# Shaping an antibody Fv against a ribbon-helix-helix protein

An isoleucine sits in a helix of the target, a ribbon-helix-helix domain-containing protein from Planctomycetaceae, with a phenylalanine and a valine close by. These nonpolar side chains, bordered by glutamates, formed the site for a designed antibody Fv. All structures and outcomes described here were computed, not measured, so effects on binding are only predictions.

Target sequence: MPQNTLNQYRDDNTREIDLADGSKRSVRMTPLLWEKLEFLQIVEGVTTAELATYALEEMTLQDVTFDRAFRGVVAHLANRWT

Starting design: VH: QVQLVQSGAEVKKPGSSVKVSCKASGGTSDIGLLSWVRQAPGQGLEWMGWILASFDATNYAQKFQGRVIITADESSNTAYMELNSLKSEDTAVYYCAKILIEKYTSTGNVTATGMEIWGQGTMVTVSS VL: DIVLTQTPLSLPVSLGDQASISCRSSQSLVNSNGDTQLHWYLQKPGQSPKLLIYKASDRYSGVPDRFSGSGSGTDFTLKISRVEAEDLGVYFCSQSVSTKQYTFGAGTKLELK

Co-folded model of the target and the binder:
Amino acid sequence: MPQNTLNQYRDDNTREIDLADGSKRSVRMTPLLWEKLEFLQIVEGVTTAELATYALEEMTLQDVTFDRAFRGVVAHLANRWT
Amino acid sequence: QVQLVQSGAEVKKPGSSVKVSCKASGGTSDIGLLSWVRQAPGQGLEWMGWILASFDATNYAQKFQGRVIITADESSNTAYMELNSLKSEDTAVYYCAKILIEKYTSTGNVTATGMEIWGQGTMVTVSS
Amino acid sequence: DIVLTQTPLSLPVSLGDQASISCRSSQSLVNSNGDTQLHWYLQKPGQSPKLLIYKASDRYSGVPDRFSGSGSGTDFTLKISRVEAEDLGVYFCSQSVSTKQYTFGAGTKLELK
């Protein structure tokens, strides 16, 4: 899409992300967290698949949903740059 | 179309410092993700570091850690590379280059890829 | 560090020849989303490098279709189907798999016989 402001993302805040096994998963996050995900991919060179792997681990450790785990991973890693 | 225009050639003595500027102009004129690369005479390309201006985030190649400082002034769309404690082996052409960032709107994937736009280069000569 | 090894270091050609330049990486350049982060540049005499091919095979805007890139994993090739005078210069490969340590090959000089 040619727009840098993607209204469909701002409206529902849900996007599909790639997992390490080649599958996809829908994740809902705030616009701020999507921006933090963009930042991490640029400065750390991490991928959504790598972050999803951490999130799957976190689901088991804390008995939470994938969405909550993924949001936590993104926030935690981005906050280490502040 | 975005252009990167660098400051002019410099002659420096060993032990001194140099600060090279790189101004983005035309197009959007934002700095974006900007890299510094040098090339000693007759040699290949050597990456020094980058700045992601919008987040004020920097990363330096290990070889230059502690000697290089990369900064940006967003109000003037200008980035700077300062190299301290100059030695004769620092004689080189210094380039700034804007890294291409690809964004995939359907998946949230973002990838930094190749160096899309290069400045004209700044010759820095270090001699006594 | 990811080491990129280019061969040959010098490639003498006649105009109209096919040319083939190799870049070999010490580690896989495929990221975990499946993207290959190998790029090619041409530096003509007295000029800055210019991006030709990114992600192994994608031609950058304005690059003639006589340039093609191929390869996967660790072994990559840049081909020129019919060399023109404007193609002479030094070709560099580079990698962006590690955004903390960008690296370049040593270069391949494409020159007239």
């Amino acid at each position: 899409m040619p727009q840098n402001t993607l209204n469909q993302y701002r409206d529902d805040n849900t996007r599909e992300i790639d997992l390490a096994d080649g599958s996809k998963r829908s994740v809902r996050m705030t616009p701020l967290l999507w921006e933090k995900l963009e930042f991490l991919q640029i400065v750390e060179g991490v991928t959504t698949a790598e972050l999803a792997t951490y999130a799957l681990e976190e689901m088991t450790l804390q008995d939470v949903t994938f969405d909550r785990a993924f949001r936590g991973v993104v926030a935690h890693l981005a906050n280490r740059w502040t | 179309q975005v252009q990167l225009v660098q400051s002019g050639a410099e002659v420096k003595k060993p032990g001194s410092s140099v600060k090279v500027s790189c101004k983005a102009s035309g197009g959007t004129s934002d700095i974006g993700l900007l890299s510094w690369v040098r090339q000693a005479p007759g040699q290949g390309l050597e990456w020094m570091g980058w700045i992601l201006a919008s987040f004020d985030a920097t990363n330096y190649a290990q070889k230059f850690q502690g000697r290089v400082i990369i900064t940006a002034d967003e109000s003037s769309n200008t980035a700077y590379m300062e190299l301290n404690s100059l030695k004769s082996e620092d004689t080189a052409v210094y380039y700034c280059a804007k890294i291409l960032i690809e964004k995939y709107t359907s998946t949230g994937n973002v990838t930094a890829t190749g160096m899309e736009i290069w400045g004209q280069g700044t010759m820095v000569t270090v001699s006594s | 560090d990811i080491v990129l090894t280019q061969t040959p270091l010098s490639l003498p050609v006649s105009l109209g020849d096919q040319a083939s330049i190799s870049c070999r990486s010490s580690q896989s350049l495929v990221n975990s989303n499946g993207d290959t982060q190998l790029h090619w540049y041409l530096q003509k005499p007295g000029q800055s490098p210019k991006l030709l091919i990114y992600k192994a095979s994608d031609r950058y805007s304005g690059v003639p279709d006589r340039f093609s890139g191929s390869g996967s994993g660790t072994d990559f090739t840049l081909k020129i189907s019919r060399v023109e005078a404007e193609d002479l210069g030094v070709y560099f490969c580079s990698q962006s798999v590690s955004t903390k340590q960008y690296t370049f090959g040593a270069g391949t000089k494409l020159e007239l016989k």

Antibody residues carry the label VH or VL and are numbered sequentially along each chain. Unlabeled residues belong to the target.

In the starting model, VH Leu33, Leu52, Ile101 and Val110 surrounded Ile42. VH Leu52, Phe55 and Ala57 covered Phe39, and VH Trp50 lay against Val43. Salt bridges joined VH Lys103 to Glu38 and VL Lys100 to Glu44, while CDR-L1 met the loop residue Thr47. Each mutant was made from the running best, initially this design, and compared with it.

## The rim of the site

The first mutant combined VH phenylalanine 55 to glycine, VL asparagine 33 to serine and VL threonine 99 to isoleucine. It was computed to be about neutral and was not kept. Removing the VH Phe55 ring gave up packing against Glu35 and Phe39, and the shorter VL Ser33 only grazed Thr47. In exchange, VL Ile99 in CDR-L3 settled against Ile42, Val43 and Gly45, which the threonine had merely brushed. Gains and losses may have canceled.

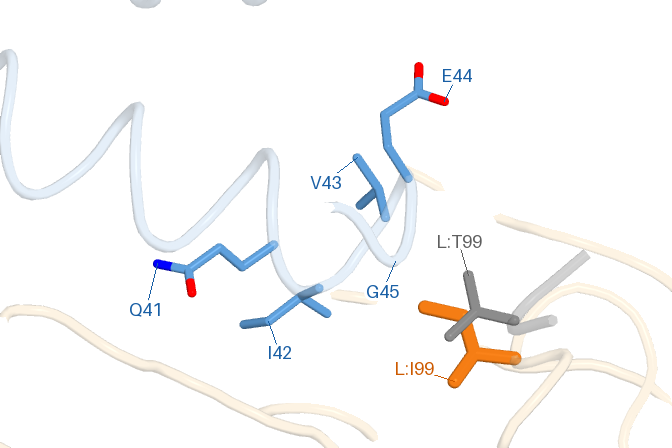
VL threonine 99 to isoleucine near Ile42, Val43 and Gly45, with the old side chain in gray, the new one in orange and target residues in blue. Each close-up shows one of several predicted models, with close polar atoms joined by dashes; the discussion ignores those that don't recur across predictions.

Changing VH glycine 108 to arginine, in CDR-H3, made no appreciable computed difference. The backbone hydrogen bond to Gln41 survived, and the new side chain lay against Arg15 and Trp34. Repulsion between the two arginines may have offset the added packing.

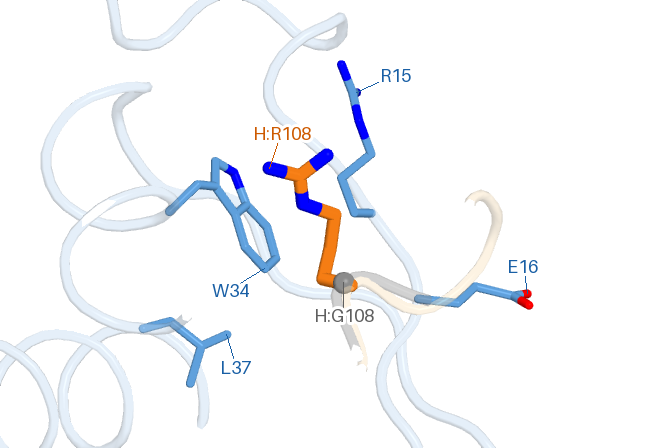
VH glycine 108 to arginine, with Arg15, Glu16 and Trp34.

VL threonine 99 to tyrosine was also computed to be neutral, so the starting design remained the running best. The ring rested on Glu44 and Gly45, turning a glancing contact into a fuller one. As with isoleucine, extra bulk here brought no evident advantage.

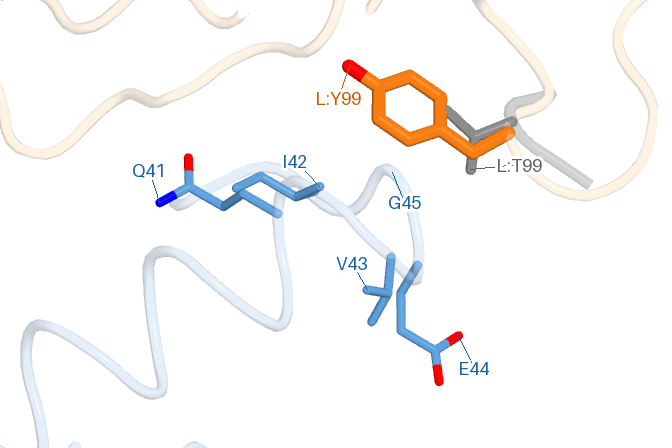
VL threonine 99 to tyrosine, with Val43, Glu44 and Gly45.

## The light chain and the acidic edge

The next mutant carried VH leucine 33 to phenylalanine, VH threonine 111 to glutamine and VL serine 32 to lysine. The combination was computed to be favorable and became the running best. VL Ser32 had hydrogen-bonded to Thr47, whereas the longer, positively charged lysine reached Glu50 and formed a salt bridge. VH Phe33, in CDR-H1, packed against Ile42 as the leucine had, and VH position 111 made no lasting contact before or after.

The pose also shifted. VH Thr107 gained a hydrogen bond to Asp18 and contact with Lys24, both on the target's strands, and VH Asn109 bonded to Gln41. The VH Lys103 salt bridge was lost, as were the backbone hydrogen bonds from VH Gly108 and Val110 to Gln41. With so much moving, no single change could take the credit.

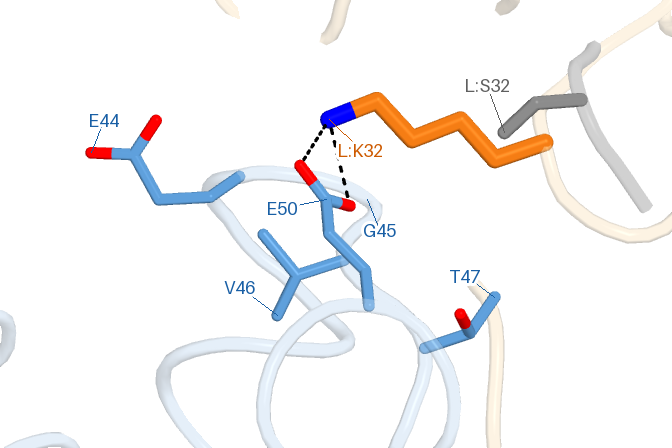
VL serine 32 to lysine, with Thr47 and Glu50, the old binder laid onto the new pose.

For VL lysine 100 to arginine, the computed result was essentially unchanged, and lysine stayed. In the shifted pose the lysine had made only slight contact with Glu44 and Trp81. Arginine formed a salt bridge with the first and leaned against the second, so the contacts alone did not explain the lack of gain.

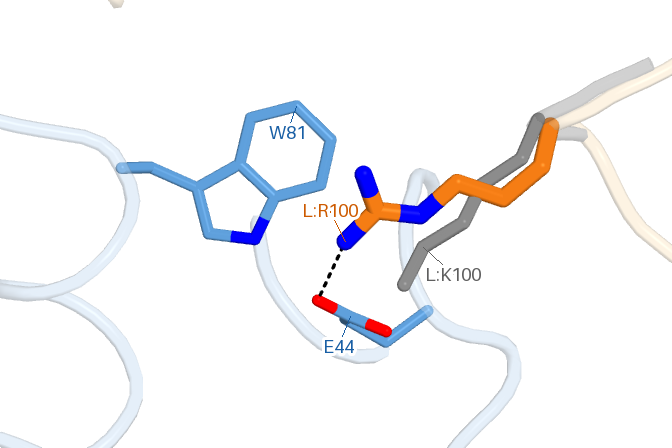
VL lysine 100 to arginine, with Glu44 and Trp81.

VL lysine 32 to isoleucine was computed to be unfavorable. Isoleucine lay against Thr47 but could not replace the salt bridge to Glu50, and VH Thr107 lost its contacts with Glu16, Asp18 and Lys24. This single change suggested that a long, positive side chain suited the acidic edge, and that lysine had contributed to the earlier gain.

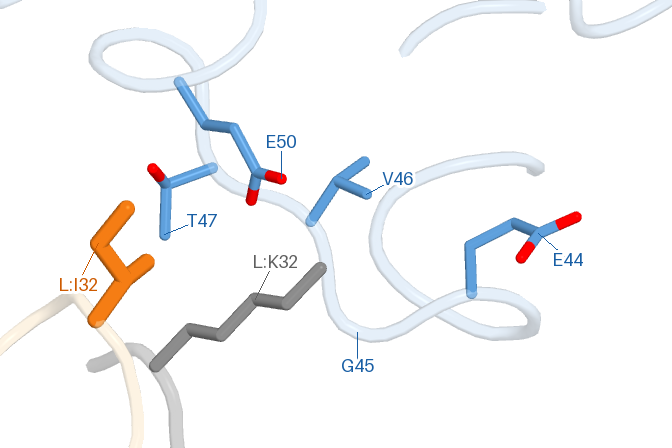
VL lysine 32 to isoleucine, with Thr47 and Glu50.

## The heavy-chain loops and the strands

VH glycine 108 to glutamine was computed to be neither favorable nor unfavorable, and was not carried forward. The glycine now only skimmed Gln41. Glutamine restored the backbone hydrogen bond there, bonded to Arg15, and packed against Arg15, Ile17 and Trp34. The salt bridge from VH Lys103 to Glu38 returned, but VH Thr107 left the strands. The loop appeared to have traded one set of contacts for another of similar worth.

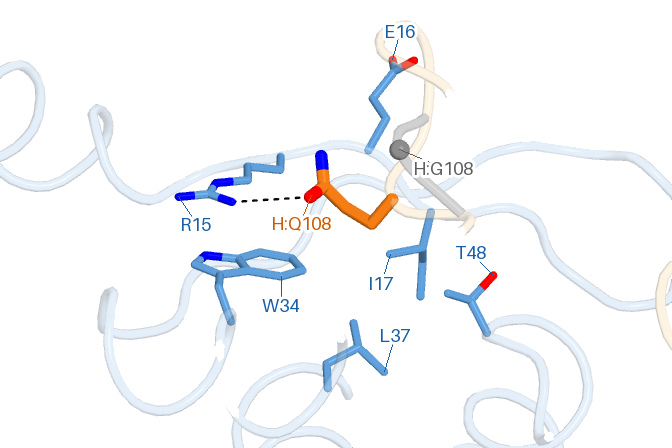
VH glycine 108 to glutamine, with Arg15, Ile17 and Trp34.

Together, VH threonine 28 to leucine, phenylalanine 33 to alanine and serine 106 to aspartate were computed to be unfavorable. VH position 28 stayed clear of the target, and VH Asp106 made a backbone hydrogen bond to Lys24, which the serine had scarcely reached. VH Ala33 no longer met Ile42, the pose shifted, and VH Trp50 lost contact with Trp81. Uncovering Ile42 was a plausible cause, although this mutant did not isolate it.

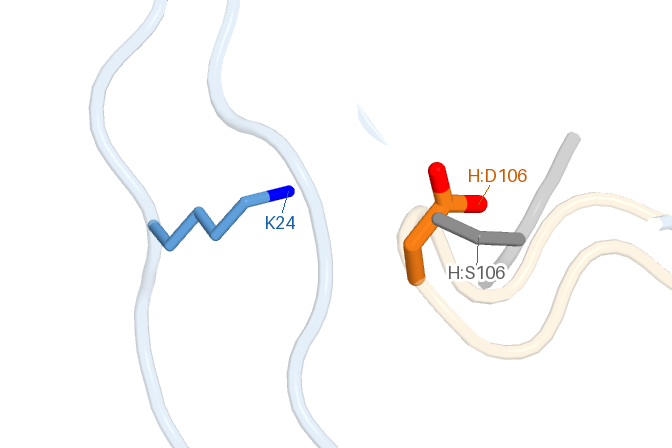
VH serine 106 to aspartate, with Lys24.

Another mutant joined VH glycine 32 to alanine, threonine 58 to lysine and serine 106 to glutamine, and its computed effect was unfavorable too. VH Ala32, like the glycine, made no stable contact. VH Lys58 came just within reach of Trp81, and VH Gln106 grazed Glu16 instead of Lys24. VH Thr107 again left the strands, but that had also happened in a neutral mutant, so the contacts offered no clear explanation.

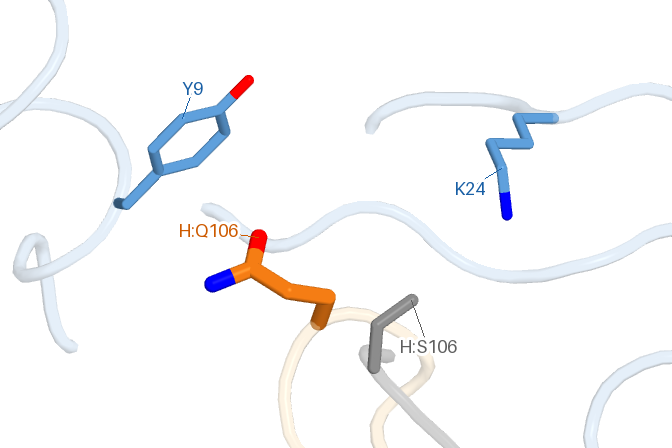
VH serine 106 to glutamine, with Tyr9 and Lys24.

## Around Phe39, Ile42 and Val43

VH glycine 32 to proline, phenylalanine 33 to threonine and serine 54 to tyrosine were jointly computed to be strongly unfavorable. The complex could not be modeled reliably, leaving no new contacts to interpret. Of the original residues, only VH Phe33 had steadily touched the target, at Ile42. Losing that ring may have mattered, as may the constraint proline placed on the CDR-H1 backbone.

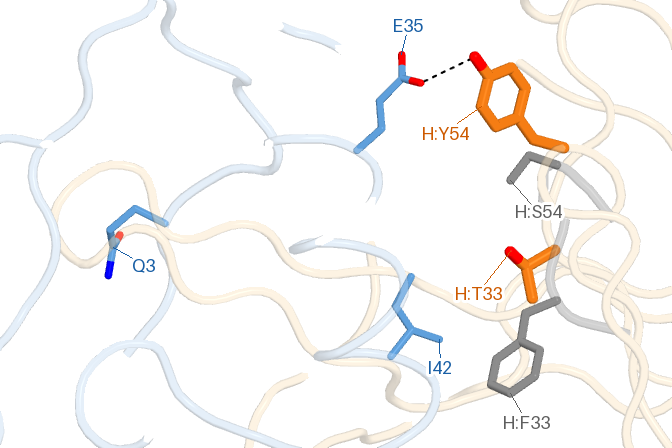
VH serine 54 to tyrosine and phenylalanine 33 to threonine, with Glu35 and Ile42.

The mutant with VH tryptophan 50 to isoleucine, isoleucine 101 to serine and valine 110 to histidine was likewise computed to be highly unfavorable. It too gave no trustworthy binding geometry. VH Trp50 had covered Val43 and Trp81, VH Ile101 had met Ile42, and VH Val110 had met Gln41 and Ile42. Making these residues smaller or more polar all at once probably removed too much of the hydrophobic core.

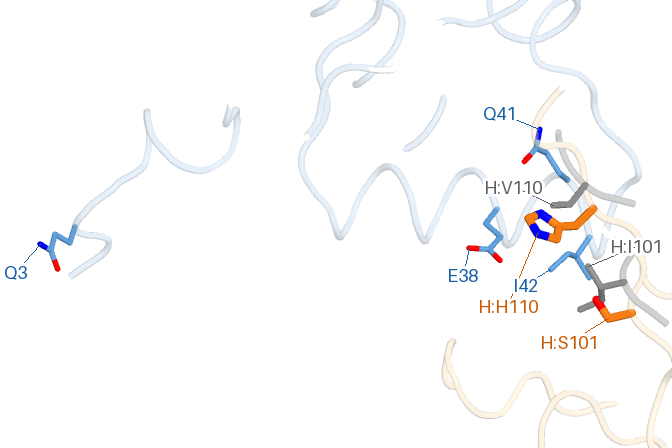
VH valine 110 to histidine and isoleucine 101 to serine, with Glu38, Gln41 and Ile42.

VH glycine 32 to serine, asparagine 109 to tyrosine and valine 110 to glycine came out about even in the computation and were not kept. VH Ser32 made no lasting contact, and VH Gly110 gave up most of the valine's packing. VH Tyr109 lost the asparagine's hydrogen bond to Asp18 but kept a bond to Gln41 through backbone, and lay against Glu38 and Ile42. The pose shifted, drawing VH Thr107 off the strands. The tyrosine may have taken over the valine's role, which would mean that covering Ile42 mattered more than which residue did it.

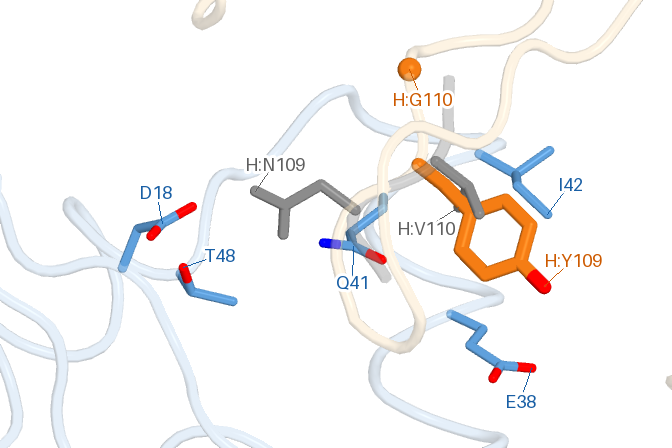
VH asparagine 109 to tyrosine and valine 110 to glycine, with Asp18, Glu38, Gln41 and Ile42.

In CDR-H2, VH leucine 52 to aspartate was computed to be unfavorable. Leucine had spanned Phe39 and Ile42, whereas aspartate reached only Phe39. A carboxylate gives up favorable contact with water when placed against a nonpolar surface, so the loss probably reflected both charge and reduced packing.

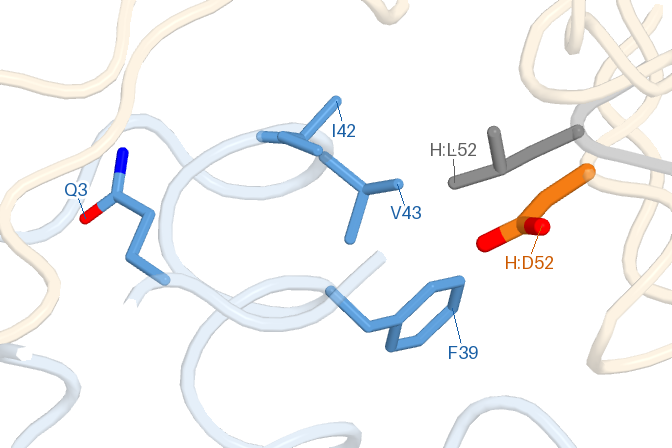
VH leucine 52 to aspartate, with Phe39, Ile42 and Val43.

VH tryptophan 50 to tyrosine kept an aromatic ring but was computed to be unfavorable. The tryptophan had bridged Val43 and Trp81, while tyrosine only brushed Val43 in a shifted pose. Although VH Ala57 picked up contact with Trp81, the position seemed to need the breadth of the indole.

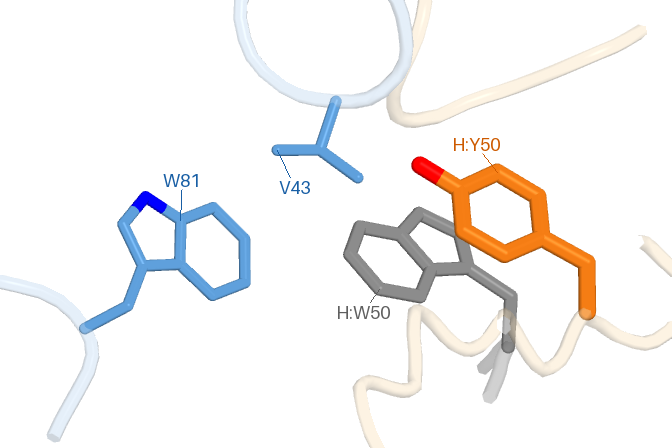
VH tryptophan 50 to tyrosine, with Val43 and Trp81.

## CDR-H2 and CDR-H3

VH glycine 108 to arginine was tried again, now on the running best containing VH Phe33, VH Gln111 and VL Lys32, and was computed to be unfavorable. The glycine had made only slight contact with Gln41. Arginine now merely grazed Glu16, Gln41 and Thr48, without its earlier packing against Arg15 and Trp34, and VH Thr107 left the strands. Unlike glutamine, it apparently offered too little in return. The same change could thus fare differently in a different pose.

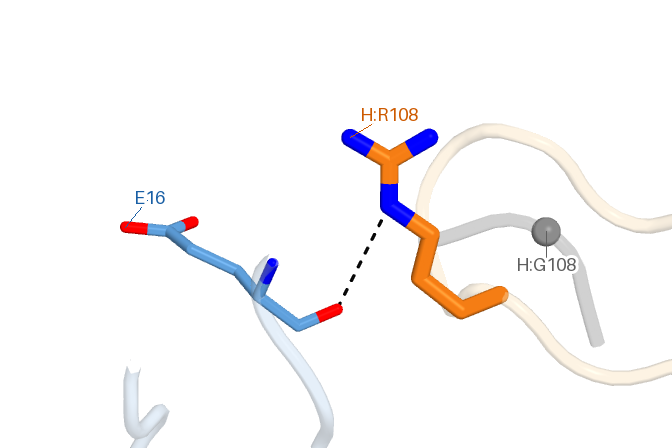
VH glycine 108 to arginine, with Glu16.

VH leucine 52 to tyrosine was computed to be strongly favorable, making this mutant the running best. Tyrosine kept the leucine's contacts with Phe39 and Ile42 and extended to Val43, which VH Phe33 now also reached. A broad ring probably covered the nonpolar patch more completely. That reading fitted the order seen at this position, with aspartate below leucine and tyrosine well above it.

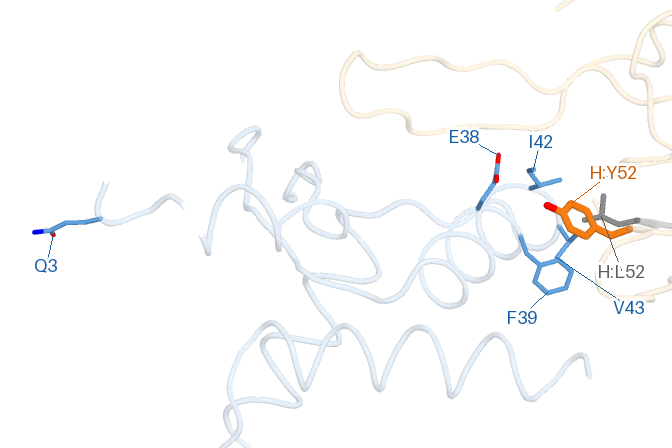
VH leucine 52 to tyrosine, with Phe39, Ile42 and Val43.

On that background, VH isoleucine 101 to phenylalanine was computed to be unfavorable and was dropped. Both side chains packed against Ile42, so the contacts did not explain the difference. The larger, rigid ring may have fitted less well in a space already shared with other side chains.

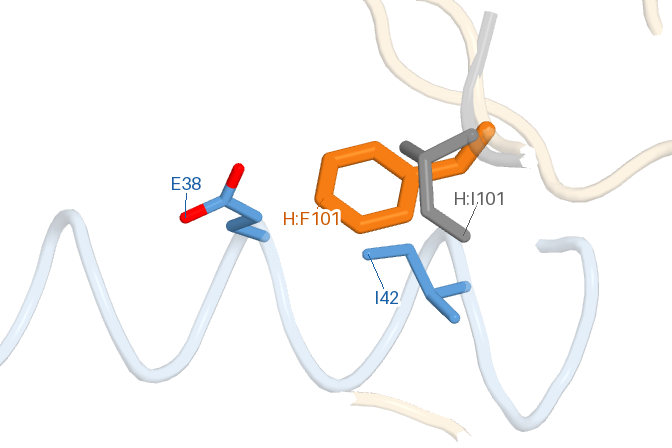
VH isoleucine 101 to phenylalanine, with Glu38 and Ile42.

## The complex as a whole

The best design overall was the VH Tyr52 mutant, which also carried VH Phe33, VH Gln111 and VL Lys32. It was computed to be far more favorable than the starting design, and its interface was predicted with confidence.

Final design: VH: QVQLVQSGAEVKKPGSSVKVSCKASGGTSDIGFLSWVRQAPGQGLEWMGWIYASFDATNYAQKFQGRVIITADESSNTAYMELNSLKSEDTAVYYCAKILIEKYTSTGNVQATGMEIWGQGTMVTVSS VL: DIVLTQTPLSLPVSLGDQASISCRSSQSLVNKNGDTQLHWYLQKPGQSPKLLIYKASDRYSGVPDRFSGSGSGTDFTLKISRVEAEDLGVYFCSQSVSTKQYTFGAGTKLELK

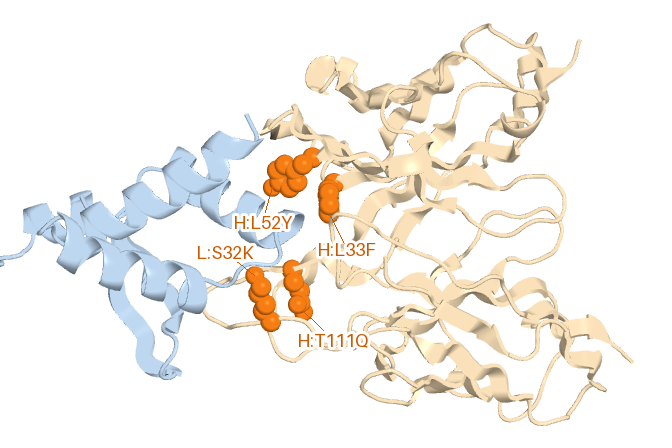
The whole final complex, with the target in pale blue, the binder in pale orange and side chains that differ from the start as orange spheres.

## What the target asks of a binder

Above all, the predictions favored close nonpolar coverage of Phe39, Ile42 and Val43, extending to Trp81. The clearest preferences were tyrosine at VH 52, tryptophan at VH 50 and isoleucine over phenylalanine at VH 101. VH Phe33, Phe55, Ala57 and Val110 completed this surface, although their individual contributions were not isolated.

At the edge, the predictions favored lysine at VL 32, opposite Glu50. VH Thr107 and Asn109 hydrogen-bonded to Asp18 in the final model, but such CDR-H3 contacts appeared exchangeable. Larger side chains at VH 108, VL 99 and VL 100 added contacts without a predicted gain.

The predictions argued against a negative charge on the nonpolar patch, a smaller ring at VH 50, a nonpolar replacement for VL Lys32, and stripping side chains from around Ile42 without supplying other cover.